Student: The target is human retrotransposon Gag-like protein 8C: MDGRVQLIKALLALPIRPATRRWRNPIPFPETFDGDTDRLPEFIVQTGSYMFVDENTFSSDALKVTFLITRLTGPALQWVIPYIKKESPLLNDYRGFLAEMKRVFGWEEDEDF

The starting antibody Fv, numbered sequentially along each chain, is: VH: QVQLQESGPGLVKPSETLSLTCTVSGFRIKRSPWHWVRQAPGKGLEWLGVIFPNGDAEYNTPFTSRLTISVDTSKNQFSLKLSSVTAADTAVYYCARQYILALLHWGQGTLVTVSS VL: EIVLTQSPDFQSVTPKEKVTITCRASQSVLKNLHWYQQKPDQSPKLLIKHATTLQSGIPSRFSGSGSGTDFTLTINSLEAEDAATYYCQQSYDTEYTFGQGTKLEIK

Backbone model:
């Protein structure tokens, strides 16, 4: 009996009815990327923005790269699978993975500095 | 419309350097990777290498000691240099644009003959 | 190096018939395989990308199938203009490779 009372008290200490609103990411869920060069800039912005506002979820480069991979489809998904199979170091290197995407699918930077 | 045109000498002496340029129009060269592919007379297609927008190049393994691919963004051109040529390097040379890993746009090709 | 072996090397075909060309990879390339048509004295032309996707502007009588190591290019109801050499090419590796080619001639 006493153990069950202690368990009930512990469970009641949990936030059963949170007084705060449930947080949702205000950035729209990123669209998928199939490898179209013209869509790469918006893909990077959408995924980067989505991850930026949720640092608790996207707390490591591995988690960020994994999220990027979940947004790949078609030819882009087929392209990344060899990197996963070979356990590429890029899977733990968010900026390096973005650089590899830019290299493979094409990227035009603003060159007028 | 994207257009590619190969240019360079049609005749190269053995042991010298084969040098070709691909001129790109209708598309900025920094927006995709670019490839060189060749075809010896009566033979199949042979991939030579690729240059990426960041200036990195990757070469077909047998050519790594002889082949250089470079880009000149100010002229919207990329180039091939193949050193120490022999008769085996006689071929039609194509430049091509990569789009989503496939080779979508091709130049018309230029025949280079290696002969004394 | 990923070797692509096409079959047959040569095929003489009758118009309106169905034609099948195969490409076998020495290791899995997933769907990273593309097909090209080359007519005499012309540049290669992309037909099928990523194993199965028809390139824009290519007639619907062309189709591709396969994944992994075994791939097929199919021409449903051959036309006289389809007399050409056909190549498969893999992009799984950073070093691209081509098959040896399949030449189609019209009987």
């Amino acid at each position: 009996m006493d153990g069950r009372v202690q368990l009930i008290k512990a469970l009641l200490a949990l936030p059963i009815r949170p007084a705060t609103r449930r947080w949702r990411n205000p950035i729209p869920f990123p669209e998928t990327f199939d490898g179209d060069t013209d869509r790469l800039p918006e893909f990077i912005v959408q995924t980067g923005s989505y991850m930026f506002v949720d640092e608790n979820t996207f707390s490591s480069d591995a988690l960020k790269v994994t999220f990027l991979i979940t947004r790949l489809t078609g030819p882009a998904l087929q392209w990344v699978i060899p990197y996963i199979k070979k356990e590429s170091p890029l899977l733990n290197d968010y900026r390096g993975f973005l650089a590899e995407m830019k290299r493979v699918f094409g990227w035009e930077e603003d060159e007028d500095f | 419309q994207v257009q590619l045109q190969e240019s360079g000498p049609g005749l190269v002496k053995p042991s010298e350097t084969l040098s070709l340029t691909c001129t790109v129009s209708g598309f900025r060269i920094k927006r995709s990777p670019w490839h060189w592919v060749r075809q010896a007379p009566g033979k199949g297609l042979e991939w030579l290498g690729v240059i990426f927008p960041n200036g990195d190049a990757e070469y077909n393994t047998p050519f790594t000691s002889r082949l250089t691919i470079s880009v000149d963004t100010s002229k919207n051109q990329f180039s091939l240099k193949l050193s120490s040529v022999t008769a085996a390097d006689t071929a039609v040379y194509y430049c091509a644009r990569q789009y989503i890993l496939a080779l979508l746009h091709w130049g018309q090709g230029t025949l280079v003959t290696v002969s004394s | 190096e990923i070797v692509l072996t096409q079959s047959p090397d040569f095929q003489s075909v009758t118009p309106k018939e169905k034609v099948t060309i195969t490409c076998r990879a020495s290791q899995s390339v997933l769907k990273n395989l593309h097909w090209y048509q080359q007519k005499p004295d012309q540049s290669p032309k992309l037909l099928i990308k990523h194993a199965t996707t028809l390139q824009s502007g290519i007639p619907s009588r062309f189709s591709g199938s396969g994944s992994g190591t075994d791939f097929t290019l199919t021409i449903n109801s051959l036309e006289a203009e389809d007399a050409a050499t056909y190549y498969c090419q893999q992009s799984y590796d950073t070093e691209y490779t081509f098959g040896q080619g399949t030449k189609l001639e019209i009987k």

How does it sit?

Tutor: Every structure and binding effect here is a model's prediction, not a measurement. Heavy-chain Arg28 and Arg31 pair with target Glu108, while heavy-chain Phe52, Ile100 and Leu101 rest against target Arg103, Pro75 and Trp79, respectively. The light chain covers target Pro75, Gln78, Ile81 and Pro82.

Student: Heavy-chain Arg31 forms salt bridges with target Asp38 and Glu108, and light-chain Lys31 touches target Gln78, hydrogen-bonding to it through the backbone. What does heavy-chain Arg31His/light-chain Lys31Met do?

Tutor: Predicted affinity is lower, so the start remains the working design. Neither new residue can be placed reliably. Mostly uncharged histidine may suit the acidic patch less, but the mutations are not separated.

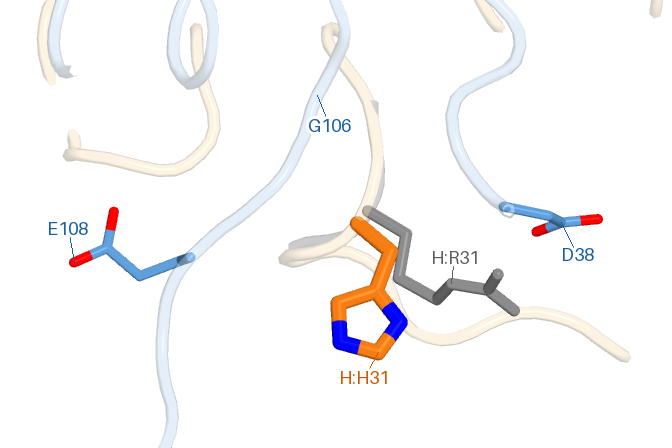
Heavy-chain Arg31His, old side chain gray and new orange, with target Asp38, Gly106 and Glu108 in blue. Throughout, dashed lines are the polar contacts of just the one model drawn; the discussion ignores those that don't recur across predictions.

Student: And heavy-chain Gly55Ser/light-chain Lys31Leu? The glycine has no stable contact; the lysine meets target Gln78.

Tutor: Computed binding is about level, and neither is kept. Serine finds no steady partner, while leucine still touches Gln78. A backbone hydrogen bond to target Trp107 appears as those to Gln78 disappear, perhaps offsetting them.

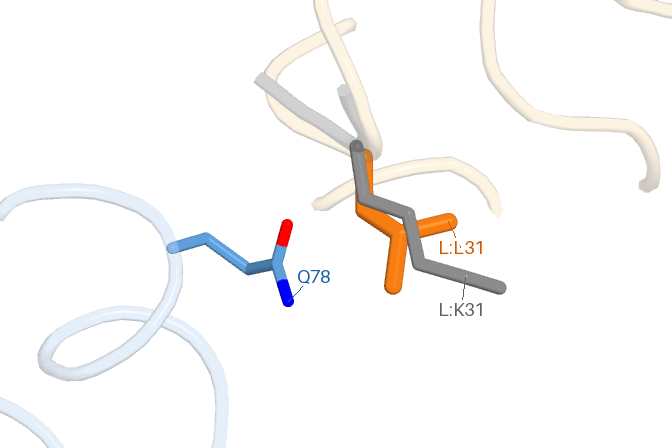
Light-chain Lys31Leu beside target Gln78.

Student: Light-chain Leu30 lies against target Ile81. What about Leu30Tyr?

Tutor: A slight predicted gain, which joins the working design. Tyrosine touches the same isoleucine; its broad ring may cover that hydrophobic side chain better.

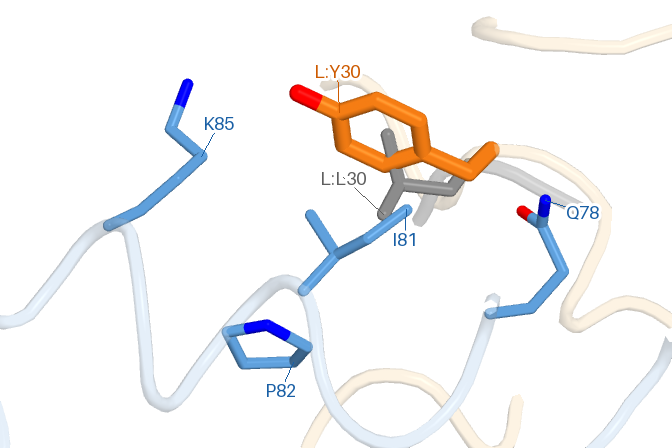
Light-chain Leu30Tyr with target Gln78, Ile81, Pro82 and Lys85.

Student: How about heavy-chain Arg31Lys/Phe52Tyr/Pro53Val? The arginine pairs with target Asp38 and Glu108, and the others touch target Arg103.

Tutor: It is predicted to bind slightly better, so all three stay. Lysine touches Glu108 without either salt bridge, tyrosine and valine keep Arg103, and valine also reaches target Gly106. That extra packing may help, though no mutation can be credited alone.

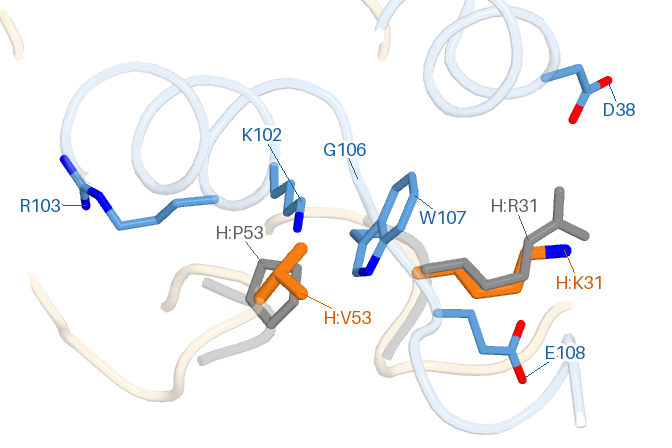
Heavy-chain Arg31Lys/Pro53Val with target Asp38, Arg103, Gly106 and Glu108.

Student: What does light-chain Lys31Ser do where lysine meets target Gln78?

Tutor: Computed binding goes down, and lysine stays. Serine preserves that position's contacts, but neighbouring light-chain Asn32 loses its hold on Gln78. A longer side chain, lysine or leucine, may support this loop better.

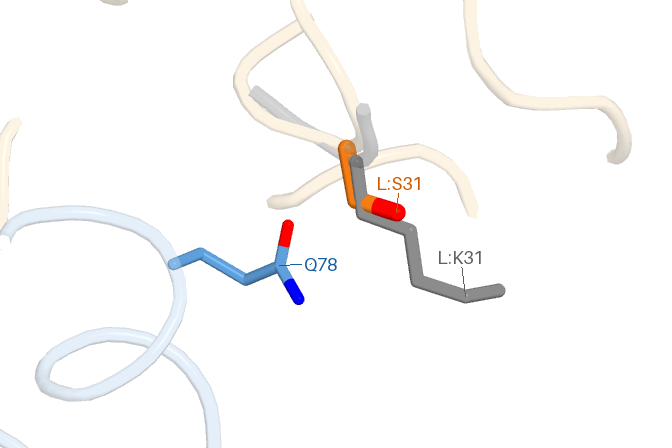
Light-chain Lys31Ser beside target Gln78.

Student: Light-chain Asn32 lies against target Gln78 and hydrogen-bonds to its backbone. What happens with Asn32Tyr?

Tutor: A large predicted loss, so it is dropped. The model gives tyrosine no dependable placement. Plausibly the ring is too bulky and cannot reproduce the small amide's hydrogen bond.

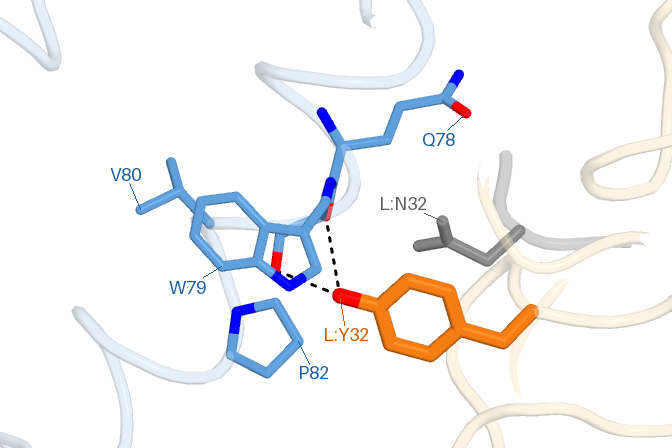
Light-chain Asn32Tyr with target Gln78, Trp79, Val80 and Pro82.

Student: And light-chain His50Trp, where histidine touches target Pro75?

Tutor: Predicted affinity is essentially unchanged, and histidine remains. Tryptophan reaches target Gln78 as well as Pro75, and the heavy chain gains polar contacts, so added contacts need not mean a predicted gain.

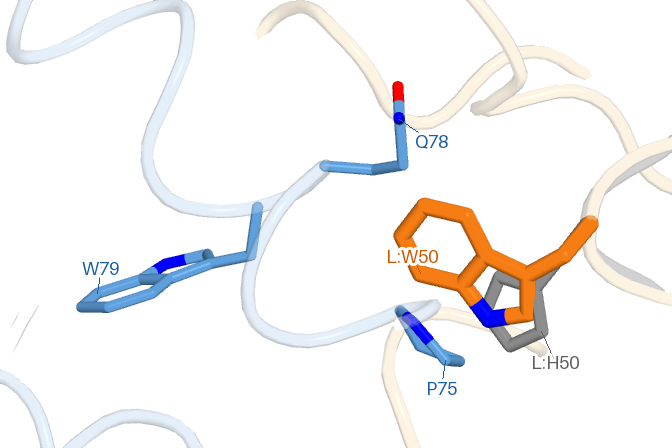
Light-chain His50Trp with target Pro75, Gln78 and Trp79.

Student: The next step is heavy-chain Asn54Asp/light-chain Lys31Leu. The old residues touch target Arg103 and Gln78, respectively.

Tutor: Predicted affinity is higher, and both enter the working design. Aspartate adds a salt bridge to Arg103, as does heavy-chain Asp56. Leucine retains the packing and backbone hydrogen bond with Gln78. Charge pairing is the likelier cause, since the earlier step containing this leucine was neutral, but aspartate is not tested alone.

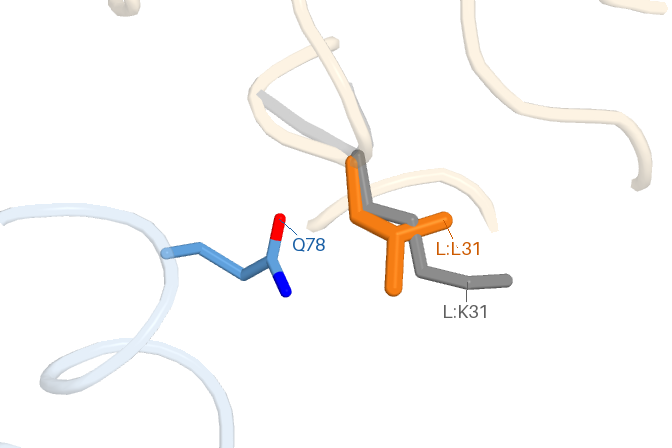
Light-chain Lys31Leu next to target Gln78.

Student: What of heavy-chain Ser32Tyr/Gly55Ser? The old serine only grazes target Gly106, and the glycine has no steady partner.

Tutor: Computed binding goes up, and both are carried forward. Tyrosine settles against target Thr37, and heavy-chain Lys31 gains a salt bridge to target Asp38. The new serine makes no lasting contact, so the ring probably matters more.

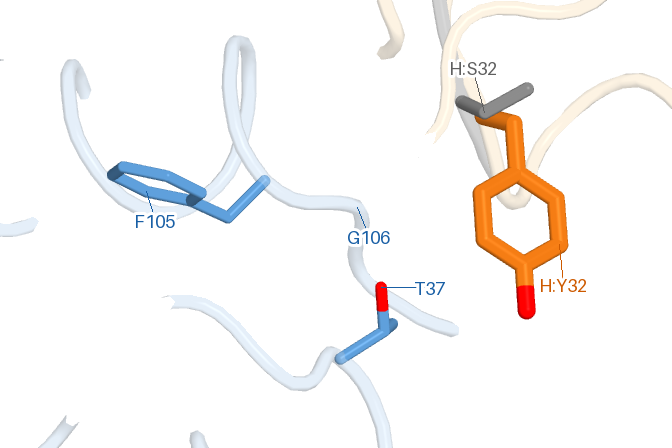
Heavy-chain Ser32Tyr with target Thr37, Phe105 and Gly106.

Student: Now heavy-chain Lys30Tyr/Val53His with light-chain Tyr92Leu. The lysine pairs with target Glu109, the valine touches target Arg103, and the light-chain tyrosine meets target Pro82.

Tutor: This is predicted to bind far worse, and none is kept. The new tyrosine touches target Glu111, and leucine keeps Pro82. Histidine spreads across target Lys102, Arg103, Trp107 and Glu109, hydrogen-bonding to the last. However, the Glu109 salt bridge goes, and heavy-chain Asp54 loses Arg103, although heavy-chain Glu58 picks it up. Disturbed charge pairing may be responsible.

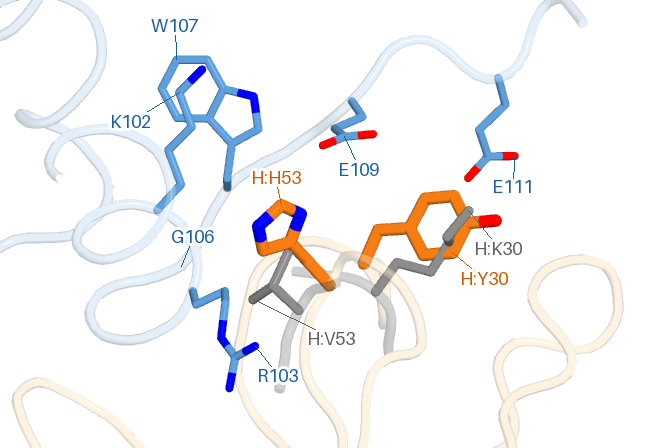
Heavy-chain Lys30Tyr/Val53His with target Lys102, Arg103, Trp107, Glu109 and Glu111.

Student: And heavy-chain Tyr32Thr/Ile100Leu? The tyrosine rests on target Thr37, the isoleucine on target Gly35 and Pro75.

Tutor: It is less likely to bind, by the model, so the working design stands. Threonine only brushes Thr37 and target Gly106. Leucine keeps isoleucine's partners, but heavy-chain Tyr99 loses its hydrogen bond to target Asp36. Either mutation could contribute.

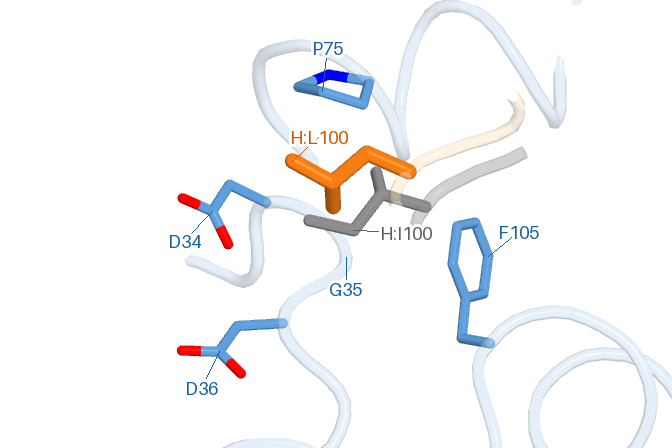
Heavy-chain Ile100Leu with target Gly35, Asp36 and Pro75.

Student: Heavy-chain Ile29 has no consistent target contact. What does Ile29Val do?

Tutor: Predicted affinity is slightly higher, and it is kept. Valine has no consistent contact either, so the contacts do not explain this.

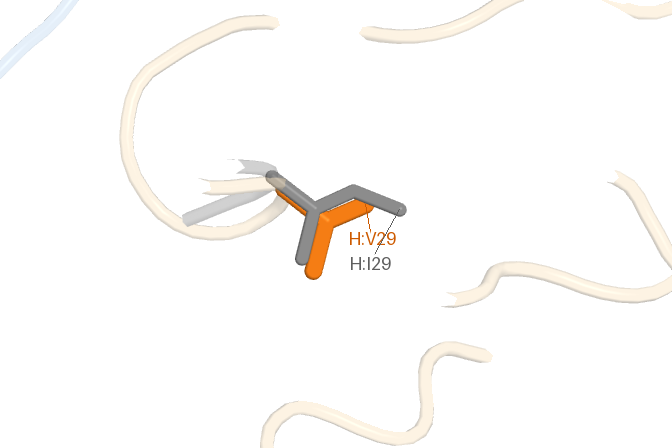
Heavy-chain Ile29Val, with no target residue near enough to draw.

Student: What about heavy-chain Lys31Arg/Asp54Asn with light-chain Tyr30Leu? Currently the lysine pairs with target Asp38 and Glu108, the aspartate pairs with target Arg103, and the tyrosine touches target Ile81.

Tutor: Computed binding goes down sharply, and these reversions are discarded. Arginine and leucine keep their predecessors' contacts, but heavy-chain positions 54 and 56 both lose their salt bridges to Arg103, and light-chain hydrogen bonds to target Gln78 vanish. This again suggests that negative charge near Arg103 matters, without isolating it.

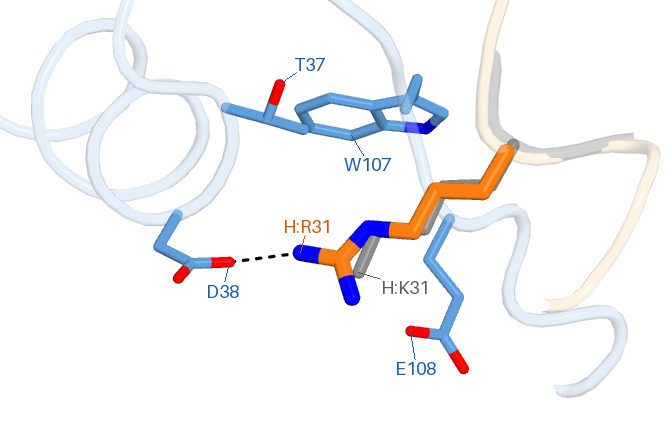
Heavy-chain Lys31Arg with target Thr37, Asp38, Trp107 and Glu108.

Student: And heavy-chain Lys31Trp/Tyr99Lys? The old lysine bridges target Asp38 and Glu108, and the tyrosine hydrogen-bonds to target Asp36.

Tutor: Predicted affinity is far lower, so neither stays. Tryptophan lies against target Trp107 and Glu108, the new lysine pairs with Asp36, and salt bridges form to target Glu111. These apparently cannot make up for the lost charge at heavy-chain 31, the lost ring at heavy-chain 99, or both.

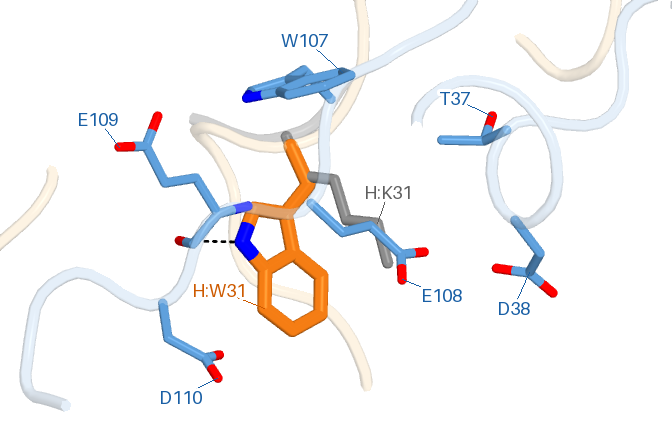
Heavy-chain Lys31Trp with target Asp38, Trp107, Glu108 and Glu109.

Student: Which design comes out best?

Tutor: The one combining heavy-chain Ile29Val/Arg31Lys/Ser32Tyr/Phe52Tyr/Pro53Val/Asn54Asp/Gly55Ser with light-chain Leu30Tyr/Lys31Leu. It is predicted to bind far better than the start, with a confidently modelled interface: VH: QVQLQESGPGLVKPSETLSLTCTVSGFRVKKYPWHWVRQAPGKGLEWLGVIYVDSDAEYNTPFTSRLTISVDTSKNQFSLKLSSVTAADTAVYYCARQYILALLHWGQGTLVTVSS VL: EIVLTQSPDFQSVTPKEKVTITCRASQSVYLNLHWYQQKPDQSPKLLIKHATTLQSGIPSRFSGSGSGTDFTLTINSLEAEDAATYYCQQSYDTEYTFGQGTKLEIK

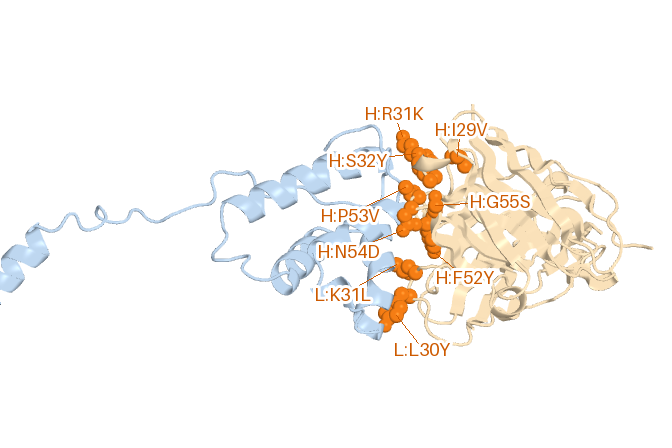
The final complex, target pale blue and binder pale orange, with side chains that differ from the start as orange spheres.

Student: So what does this target want from a binder?

Tutor: The predictions favor complementary charges: a positive side chain at heavy-chain 31 for target Asp38 and Glu108, and aspartates at heavy-chain 54 and 56 for target Arg103. They favor tyrosines at heavy-chain 32 and light-chain 30, against target Thr37 and Ile81. Beside target Gln78, they prefer leucine or lysine at light-chain 31 and the small amide of light-chain Asn32. Heavy-chain Tyr99 supplies a hydrogen bond to target Asp36, while hydrophobic heavy-chain Ile100 and Leu101 cover target Pro75 and Trp79.

The clearest things to avoid are serine at light-chain 31 and a bulky ring at light-chain 32. Removing those heavy-chain charges also looks unfavorable, even when new contacts appear, though that evidence comes from combined mutations.